The target is a peptidase C39 domain-containing protein from Chloroflexota.

Target sequence: MPLLPVSHHEQLQQSDCLAACAAMVLDYLGFPAEYDTLLSRLQVGEYGALIGNLRFLEKFGVKVLIARGEIETLRSCLARALPPIAFVDTNELSYWNAASYHAVVVIGIEGNRIFINDPAFADAPKKISVDEFMLAWIGLEQFYALIERADKE

Starting binder sequence: DEELAEEVQEFLENMADKLKKVDPEDLQEEMKENVEKFKEKFEDEEDVSVDVDPEKGRVKVRIGEFIIFFSASVDDGKIHLFMLLFIHL

Modelled complex:
């Protein structure tokens, strides 16, 4: 119910999902960046990106965590008002028509439903069951990235 | 091993370059052939393991603390290729 107010950003190319997710999260955190700058900073290639390059965003004044989690990990992130980036197998997502590996921004979990901004689509958020999301997330070993402000207080 | 992970990544990028040029109906067979070449090239590397699902067009490669997820599939008559590289920490 209390979705984080993350503005949706659609990816420009199939390979750009990480940059689009980063744009959404950085904008939400108050560190908006030009999309072309994000593509360059993340070194997005023709076939995707090195997820570890998210740490290059730390020059914007954020900290980046890349880890594996559980559904309760994502709930905890959201309770802290931090939208995690999840890495998923789209073959398990009913609203997708293609099988690929992909990045999405999780903006809310309520009961058995999870709300995500998927940069491959113009309409957002997508609402799916937690069970459906978990199948997709398990395909990428439940990896997620969390970006938060480094300088606080 | 960072150098080994870069070598694997380069192989997979070259594979993706080849696969995007094939007819979509041949993708699964071409992928199987290229995965066999991958296995032969890295067969003696004790830190490299590969898990393949050729029907779904999935390859997962572990190189020590690195993991590469590669997908190759057909959607709407077009080949879709995507790769993600993680450093497992």
């Amino acid at each position: 119910m209390p979705l984080l107010p993350v503005s949706h950003h659609e990816q420009l190319q199939q390979s750009d999902c990480l940059a689009a997710c980063a744009a959404m999260v950085l904008d939400y955190l108050g560190f908006p960046a030009e999309y072309d700058t994000l593509l360059s900073r993340l070194q997005v290639g023709e076939y995707g990106a090195l997820i570890g390059n998210l740490r290059f965003l730390e020059k914007f004044g954020v900290k980046v965590l890349i880890a594996r989690g559980e559904i309760e990990t994502l709930r905890s992130c959201l309770a802290r008002a931090l939208p995690p980036i999840a890495f998923v197998d789209t073959n398990e997502l009913s609203y997708w028509n293609a099988a690929s590996y992909h990045a999405v921004v999780v903006i809310g979990i309520e009961g058995n439903r999870i709300f995500i901004n998927d940069p491959a689509f113009a309409d957002a958020p997508k609402k799916i069951s937690v069970d459906e999301f978990m199948l997709a997330w398990i395909g990428l070993e439940q990896f997620y990235a969390l970006i938060e402000r480094a300088d606080k207080e | 091993d960072e150098e080994l992970a870069e070598e694997v990544q380069e192989f997979l990028e070259n594979m993706a370059d080849k696969l995007k040029k094939v007819d979509p109906e041949d993708l699964q067979e071409e992928m199987k052939e290229n995965v066999e070449k991958f296995k032969e090239k890295f067969e003696d590397e004790e830190d490299v393991s590969v898990d393949v699902d050729p029907e779904k067009g999935r390859v997962k490669v572990r190189i020590g603390e690195f993991i590469i997820f590669f997908s190759a599939s057909v959607d709407d008559g077009k080949i879709h290729l995507f790769m993600l590289l993680f450093i497992h920490l």

Every structure and outcome described here was predicted by computer rather than measured in an experiment.

## Variant 1: H80T

Binder His80, on strand 4, hydrogen-bonded to target Gln14. The H80T mutant was classified as affinity-neutral in the prediction, and the starting design was retained. Thr80 made no lasting target contact, suggesting that the hydrogen bond was dispensable, although new salt bridges from binder Glu2 to target Arg41 and Lys59 may have compensated.

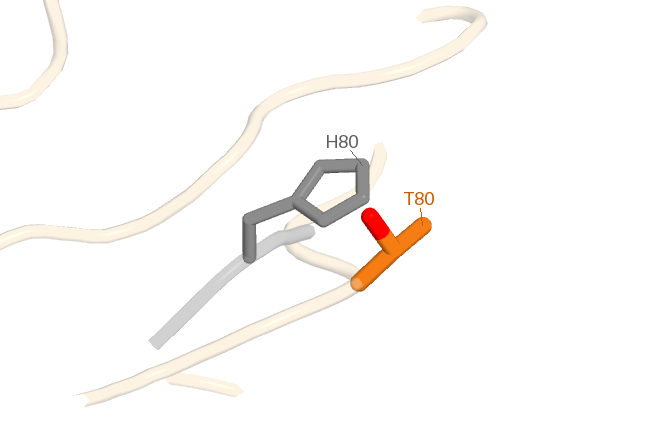
H80T, with the old binder overlaid on the new pose, the old side chain gray and the new one orange; target residues, blue in other close-ups, are too distant to appear. In every panel, a dashed line is a polar contact in that particular model; only those that persist from model to model count as bonds in the text.

## Variant 2: M83W and L84D

On strand 4, binder Met83 made a backbone hydrogen bond with target Tyr47, and binder Leu84 touched target Ile51. Carrying M83W and L84D, the binder was predicted to bind worse than the starting design. Trp83 lay against target Tyr47 and Leu50 but lost the backbone bond, while Asp84 put a charge beside the hydrophobic Ile51. Either could explain the loss.

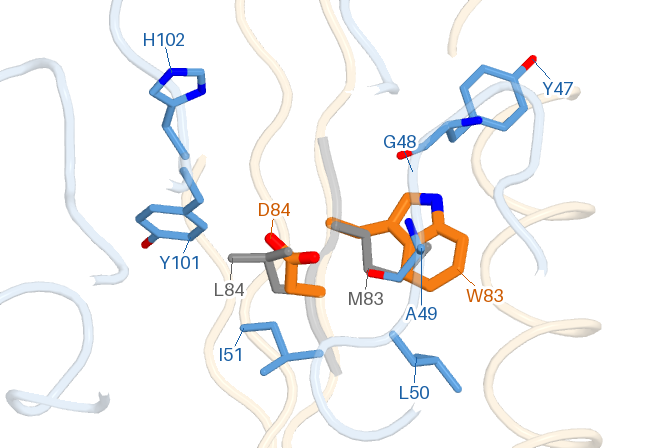
M83W and L84D near target Tyr47, Leu50 and Ile51.

## Variant 3: D75K and L84F

Binder Asp75, on strand 3, touched target Ala98, while binder Leu84 reached only target Ile51. The computed verdict on D75K with L84F was a probable gain in affinity, and both were carried forward. Lys75 added a hydrogen bond to target Asn97, and Phe84 settled among target Ile51, Phe87, Tyr101 and His102. Binder Met83 also gained a backbone bond to target Ala49. The ring plausibly filled an aromatic pocket that leucine had left partly empty, though neither change was tested alone.

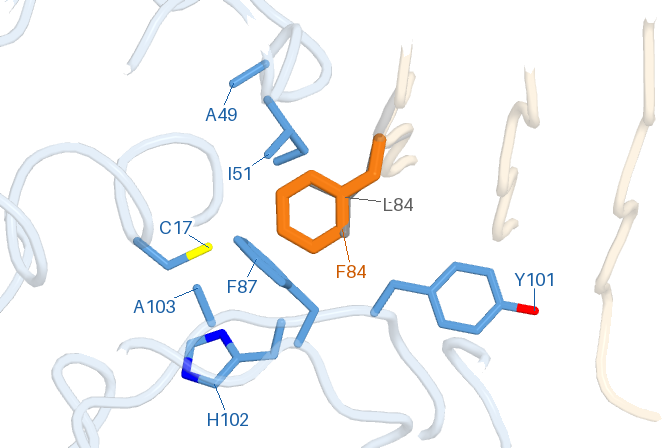
L84F among target Ile51, Phe87, Tyr101 and His102.

## Variant 4: F82Y and F86I

On strand 4, binder Phe82 contacted target Ser15, Cys17, Gly48 and Tyr101, and binder Phe86 met target Ile51 and Phe143. The prediction classed F82Y with F86I as affinity-reducing relative to the best design so far. Tyr82 traded target Cys17 and Gly48 for Gln14, Ile86 kept its partners, and binder Leu85 lost a backbone bond to target Ala49. The added hydroxyl or the smaller side chain at 86 may have unsettled the strand.

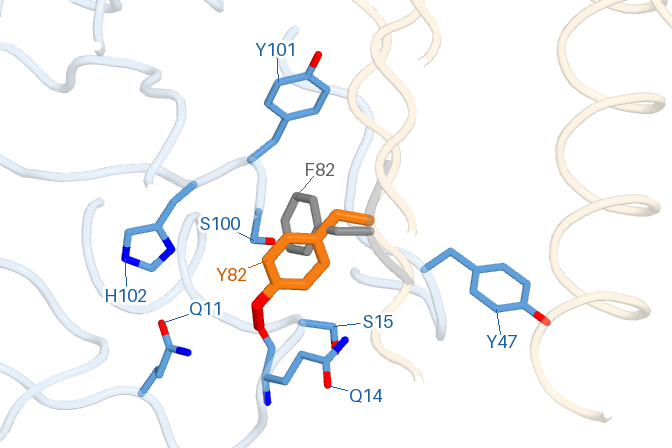
F82Y beside target Gln14, Ser15 and Tyr101.

## Variant 5: S71V and M83K

Binder Ser71, on strand 3, touched target Tyr101, and the binder's Met83 backbone paired with target Tyr47 and Ala49. With S71V and M83K, the binder was expected to bind worse than the best design so far. The pose shifted: Lys83 hydrogen-bonded to target His102 and the backbones of Gln14 and Tyr101, while binder Phe84 took over the pairing with Tyr47. Val71 added contact with target Ser100. The altered strand register was a likely cause of the loss.

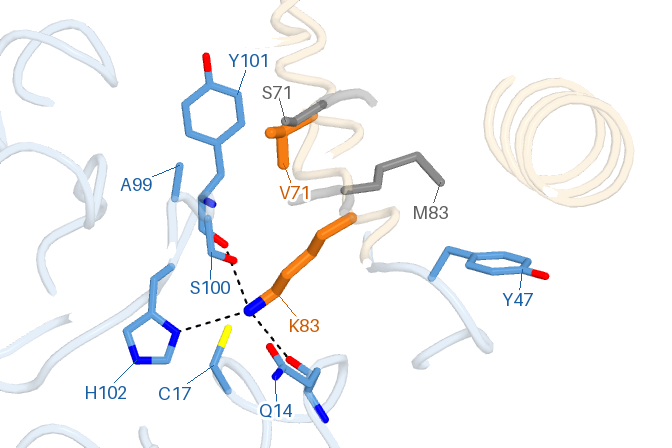
M83K and S71V near target Gln14, Tyr101 and His102, with the old binder overlaid on the new pose.

## Variant 6: M83Y

Binder Met83 held target Tyr47 and Ala49 through its backbone alone. M83Y read as a probable gain in predicted affinity and was kept. Tyr83 preserved both hydrogen bonds and also lay along target Tyr47, Gly48 and Ala49, while binder Glu13 gained contacts with target Gly45 and Glu46. Glycine leaves the backbone exposed, so this stretch probably offered a good surface for a flat ring.

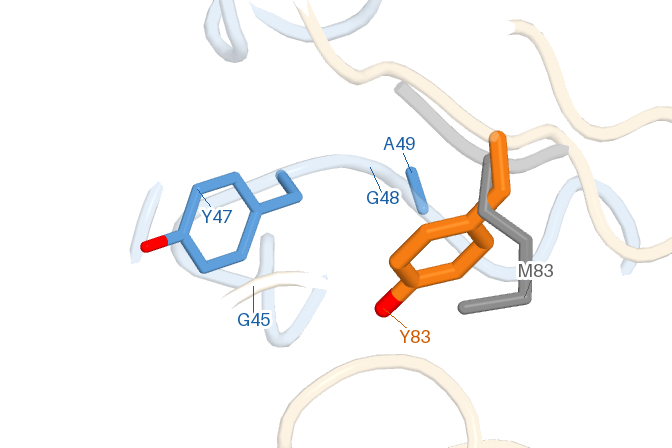
M83Y alongside target Gly45, Tyr47, Gly48 and Ala49.

## Variant 7: F84W and F86L

Binder Phe84 sat among target Cys17, Ile51, Phe87, Tyr101, His102 and Ala103, and binder Phe86 touched target Ile51, Phe87 and Phe143. The mutant with F84W and F86L was computed to be strongly affinity-reducing. Trp84 kept the same neighbors, Leu86 no longer reached target Phe87, and binder Glu13 lost its recently gained contacts. The larger indole may have crowded the pocket, or leucine may have left a gap next to it.

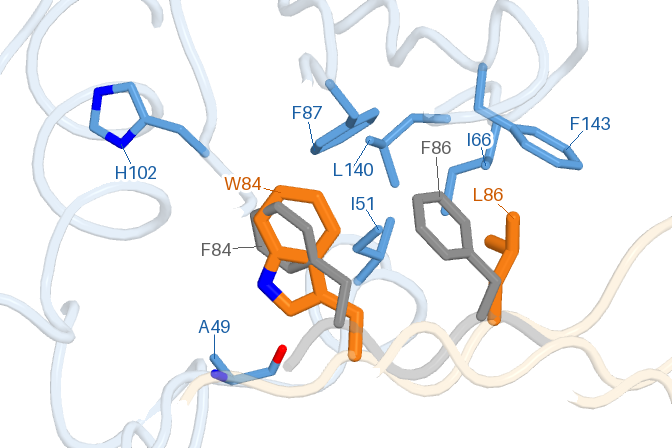
F84W and F86L with target Ile51, Phe87, His102 and Phe143.

## Variant 8: F82I

Binder Phe82 lay against target Ser15, Cys17, Tyr47, Gly48 and Tyr101. Carrying F82I, the binder was predicted to bind like the best design so far, and the change was not adopted. Ile82 touched only Tyr101. The ring's other contacts apparently added little, which shows that a residue with many neighbors can still be replaceable.

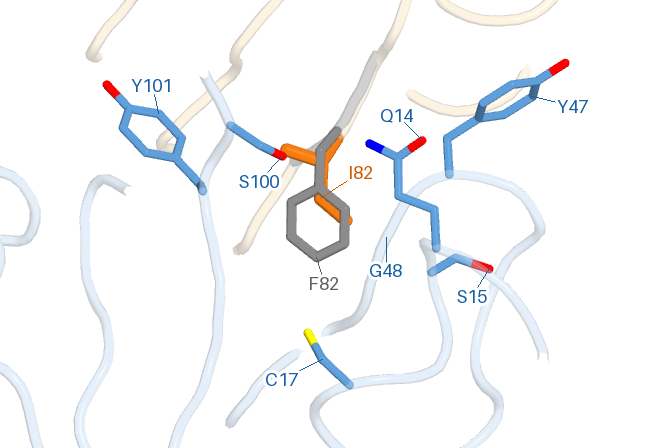
F82I near target Ser15, Cys17, Gly48 and Tyr101.

## Variant 9: A5W and Y83H

Binder Ala5, on helix 1, grazed target Leu50, while binder Tyr83 covered target Tyr47 through Ala49. The prediction for A5W with Y83H pointed to a large loss in affinity. Trp5 found no stable partner on the target. His83 held on to Tyr47 alone, losing the backbone bond to Ala49, and binder Glu13 lost contacts too. Poorer coverage by the smaller, more polar ring was a likely cause, though an effect of Trp5 could not be excluded.

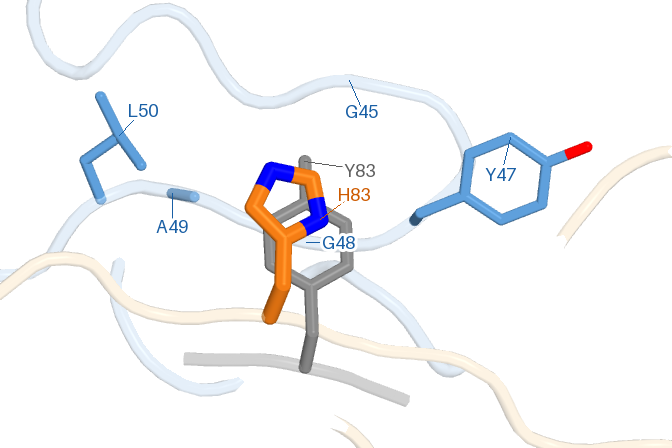
Y83H beside target Tyr47, Gly48 and Ala49.

## Variant 10: R58V

Binder Arg58, on strand 2, formed a salt bridge with target Asp89 and both hydrogen-bonded to and leaned against target Tyr101. The predicted classification of R58V was affinity-reducing. Val58 still touched Tyr101 but made neither polar interaction, suggesting that this site rewarded arginine's reach and positive charge.

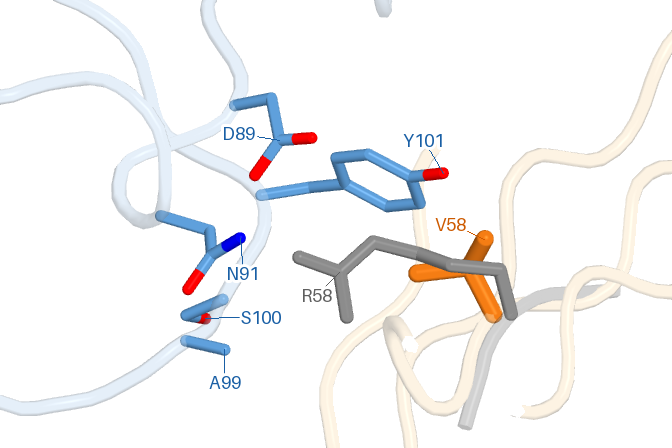
R58V near target Asp89 and Tyr101.

## Variant 11: F69N and L85F

Binder Phe69, on strand 3, contacted target Tyr101, Leu140, Glu141 and Phe143. Binder Leu85 touched target Leu50 and made backbone bonds with target Ala49 and Ile51. With F69N and L85F, the binder was expected to bind far worse than the best design so far. The complex could not be modelled reliably, so no new contacts could be assigned. Putting a small polar residue on a largely hydrophobic patch, or crowding the paired strand, were possible causes.

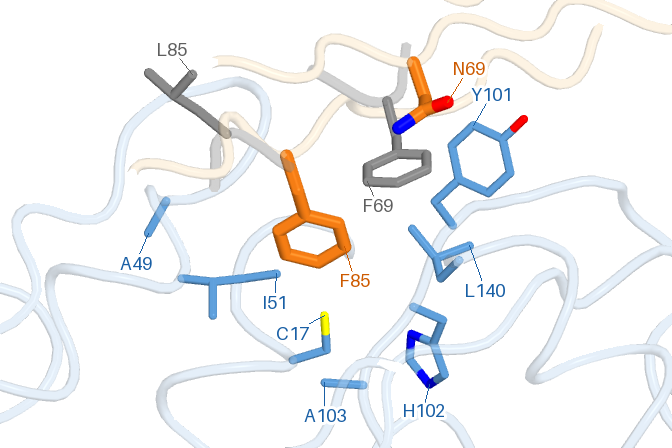
F69N and L85F with target Ala49, Ile51, Tyr101 and Leu140.

## Variant 12: E13A and L89I

Binder Glu13, on helix 1, touched target Gly45 and Glu46 and hydrogen-bonded to the backbones of target Glu46 and Tyr47. The binder's terminal Leu89 had no consistent partner. E13A with L89I came out as a probable loss in modelled affinity. Ala13 only brushed Tyr47, Ile89 reached target Phe143, and binder Tyr83 lost its packing against target Ala49. The glutamate's hydrogen bonds may have been worth more than any relief from repulsion by Glu46.

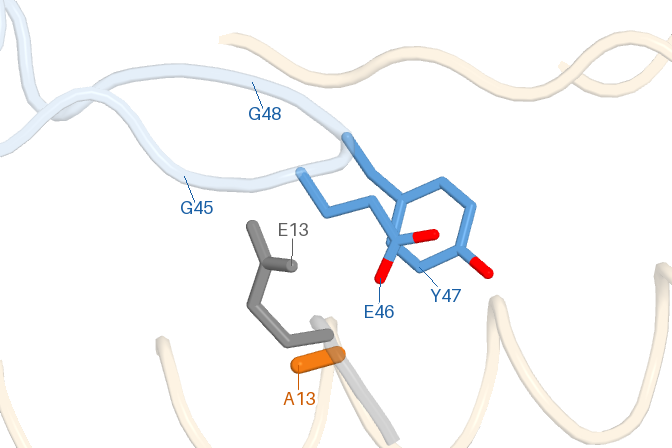
E13A beside target Gly45, Glu46 and Tyr47.

## Variant 13: I67L and L85I

Binder Ile67, on strand 3, rested on target Phe143, while binder Leu85 touched target Leu50 and paired with the target backbone at Ala49 and Ile51. The mutant with I67L and L85I was classified as affinity-enhancing in the prediction and became the best design so far. Both residues kept their partners, while binder Phe86 gained target Leu140 and binder Phe69 lost Phe143. These contacts did not clearly explain the gain, which may have reflected a subtly better hydrophobic fit.

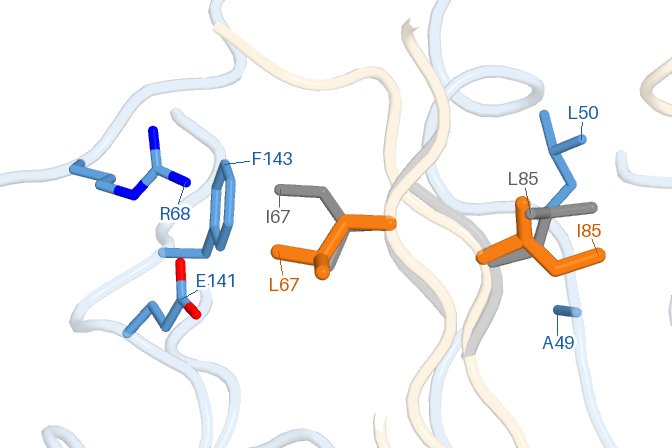
I67L and L85I with target Ala49, Leu50 and Phe143.

## Variant 14: Y83V

Binder Tyr83 covered target Tyr47, Gly48 and Ala49 while pairing with that stretch of backbone. Carrying Y83V, the binder was predicted to bind far worse than the best design so far. Val83 kept both backbone bonds but none of the packing, and binder Glu13 lost contacts with target Gly45 and Glu46. This single change implied that the tyrosine side chain mattered, perhaps partly by helping to seat the target loop against helix 1.

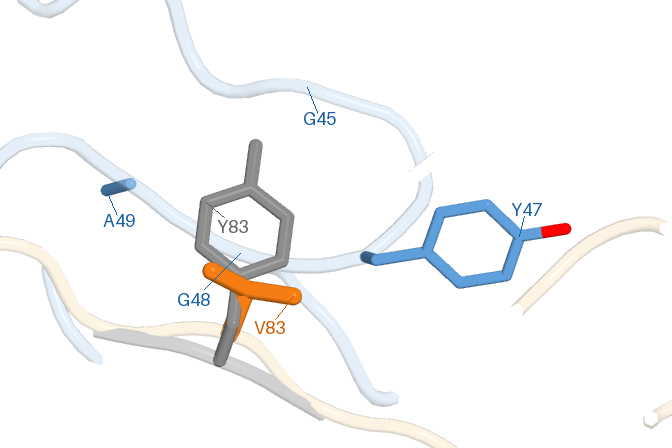
Y83V alongside target Gly45, Tyr47, Gly48 and Ala49.

## Variant 15: S71L

Binder Ser71 touched target Ser100 and Tyr101. S71L probably made no real difference to predicted affinity and was not kept. Leu71 additionally reached target Ala99, but binder Arg58 lost its hydrogen bond to Tyr101 and binder Arg62 its salt bridge to target Glu141. The extra packing and the polar losses may have cancelled out.

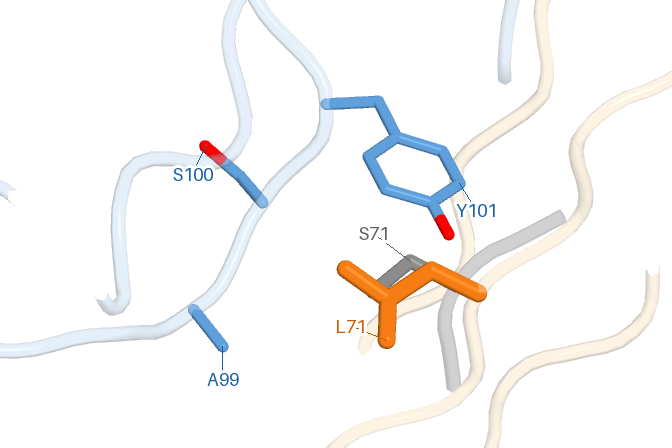
S71L against target Ala99, Ser100 and Tyr101.

## Variant 16: E13D and L81H

Binder Glu13 hydrogen-bonded to the target backbone at Glu46 and Tyr47, and binder Leu81, on strand 4, lay against that same tyrosine. The computed classification of E13D with L81H was strongly affinity-reducing. The shorter Asp13 scarcely reached Tyr47, while His81 left it to bond with target Gln14 and Ser100. Binder Phe84 now paired with the Tyr47 backbone, as in variant 5, suggesting another slip in register that either change could have encouraged.

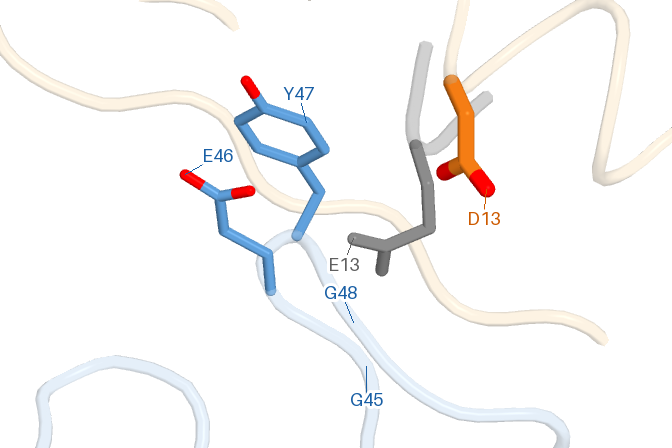
E13D near target Gly45, Glu46 and Tyr47.

## Variant 17: L67S and F86W

Binder Leu67 touched target Phe143, and binder Phe86 nestled among target Ile51, Phe87, Leu140 and Phe143. With L67S and F86W, the binder was expected to bind far worse than the best design so far. Ser67 made only glancing contacts, and Trp86 kept Phe143 but exchanged its other partners for target Ile66. Binder Lys60 also lost its salt bridge to target Glu141. Serine may have been too small and polar for this patch, tryptophan too bulky, or both.

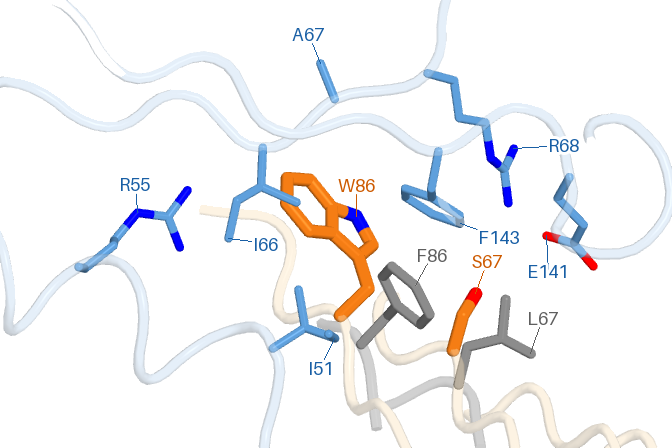
L67S and F86W with target Ile51, Ile66, Glu141 and Phe143.

## The final design and what the target favors

The best design overall came from variant 13 and carried I67L, D75K, M83Y, L84F and L85I. It was predicted to bind far better than the starting design, with a confidently modelled interface.

Final binder sequence: DEELAEEVQEFLENMADKLKKVDPEDLQEEMKENVEKFKEKFEDEEDVSVDVDPEKGRVKVRIGEFLIFFSASVKDGKIHLFYFIFIHL

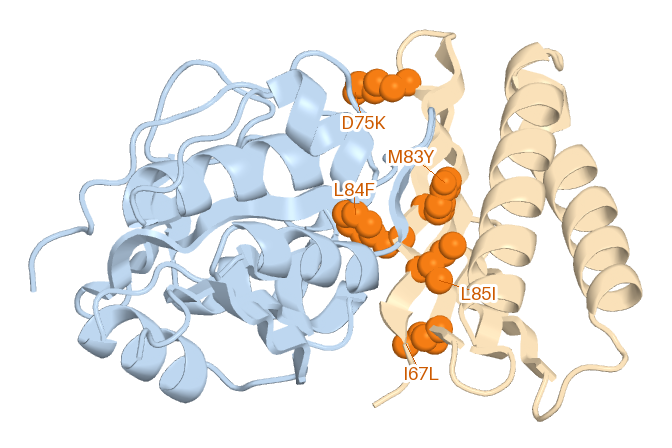
The final complex, with the target pale blue, the binder pale orange and the side chains that differ from the start as orange spheres.

The predictions favored a binder whose strand 4 paired, through positions 83 and 85, with the target backbone at Tyr47, Ala49 and Ile51. They preferred tyrosine at 83 to cover the stretch around target Gly48, and phenylalanines at 84 and 86 for the hydrophobic surface around target Ile51 and Phe87. Binder Leu67, Phe69, Leu81 and Ile85 completed the nonpolar packing. Around this core, the best design had Arg58 facing target Asp89, Glu13 reaching the target's loop backbone and Lys75 beside target Asn97. Binder positions 71, 80 and 82 each tolerated a replacement.

The predictions argued most directly against losing binder Tyr83 or Arg58. On the less certain evidence of paired changes, they also disfavored tryptophan at 84 or 86, aliphatic residues at 86, charges at 83 or 84, polar residues at 67, 69 or 81, and a shorter side chain at 13.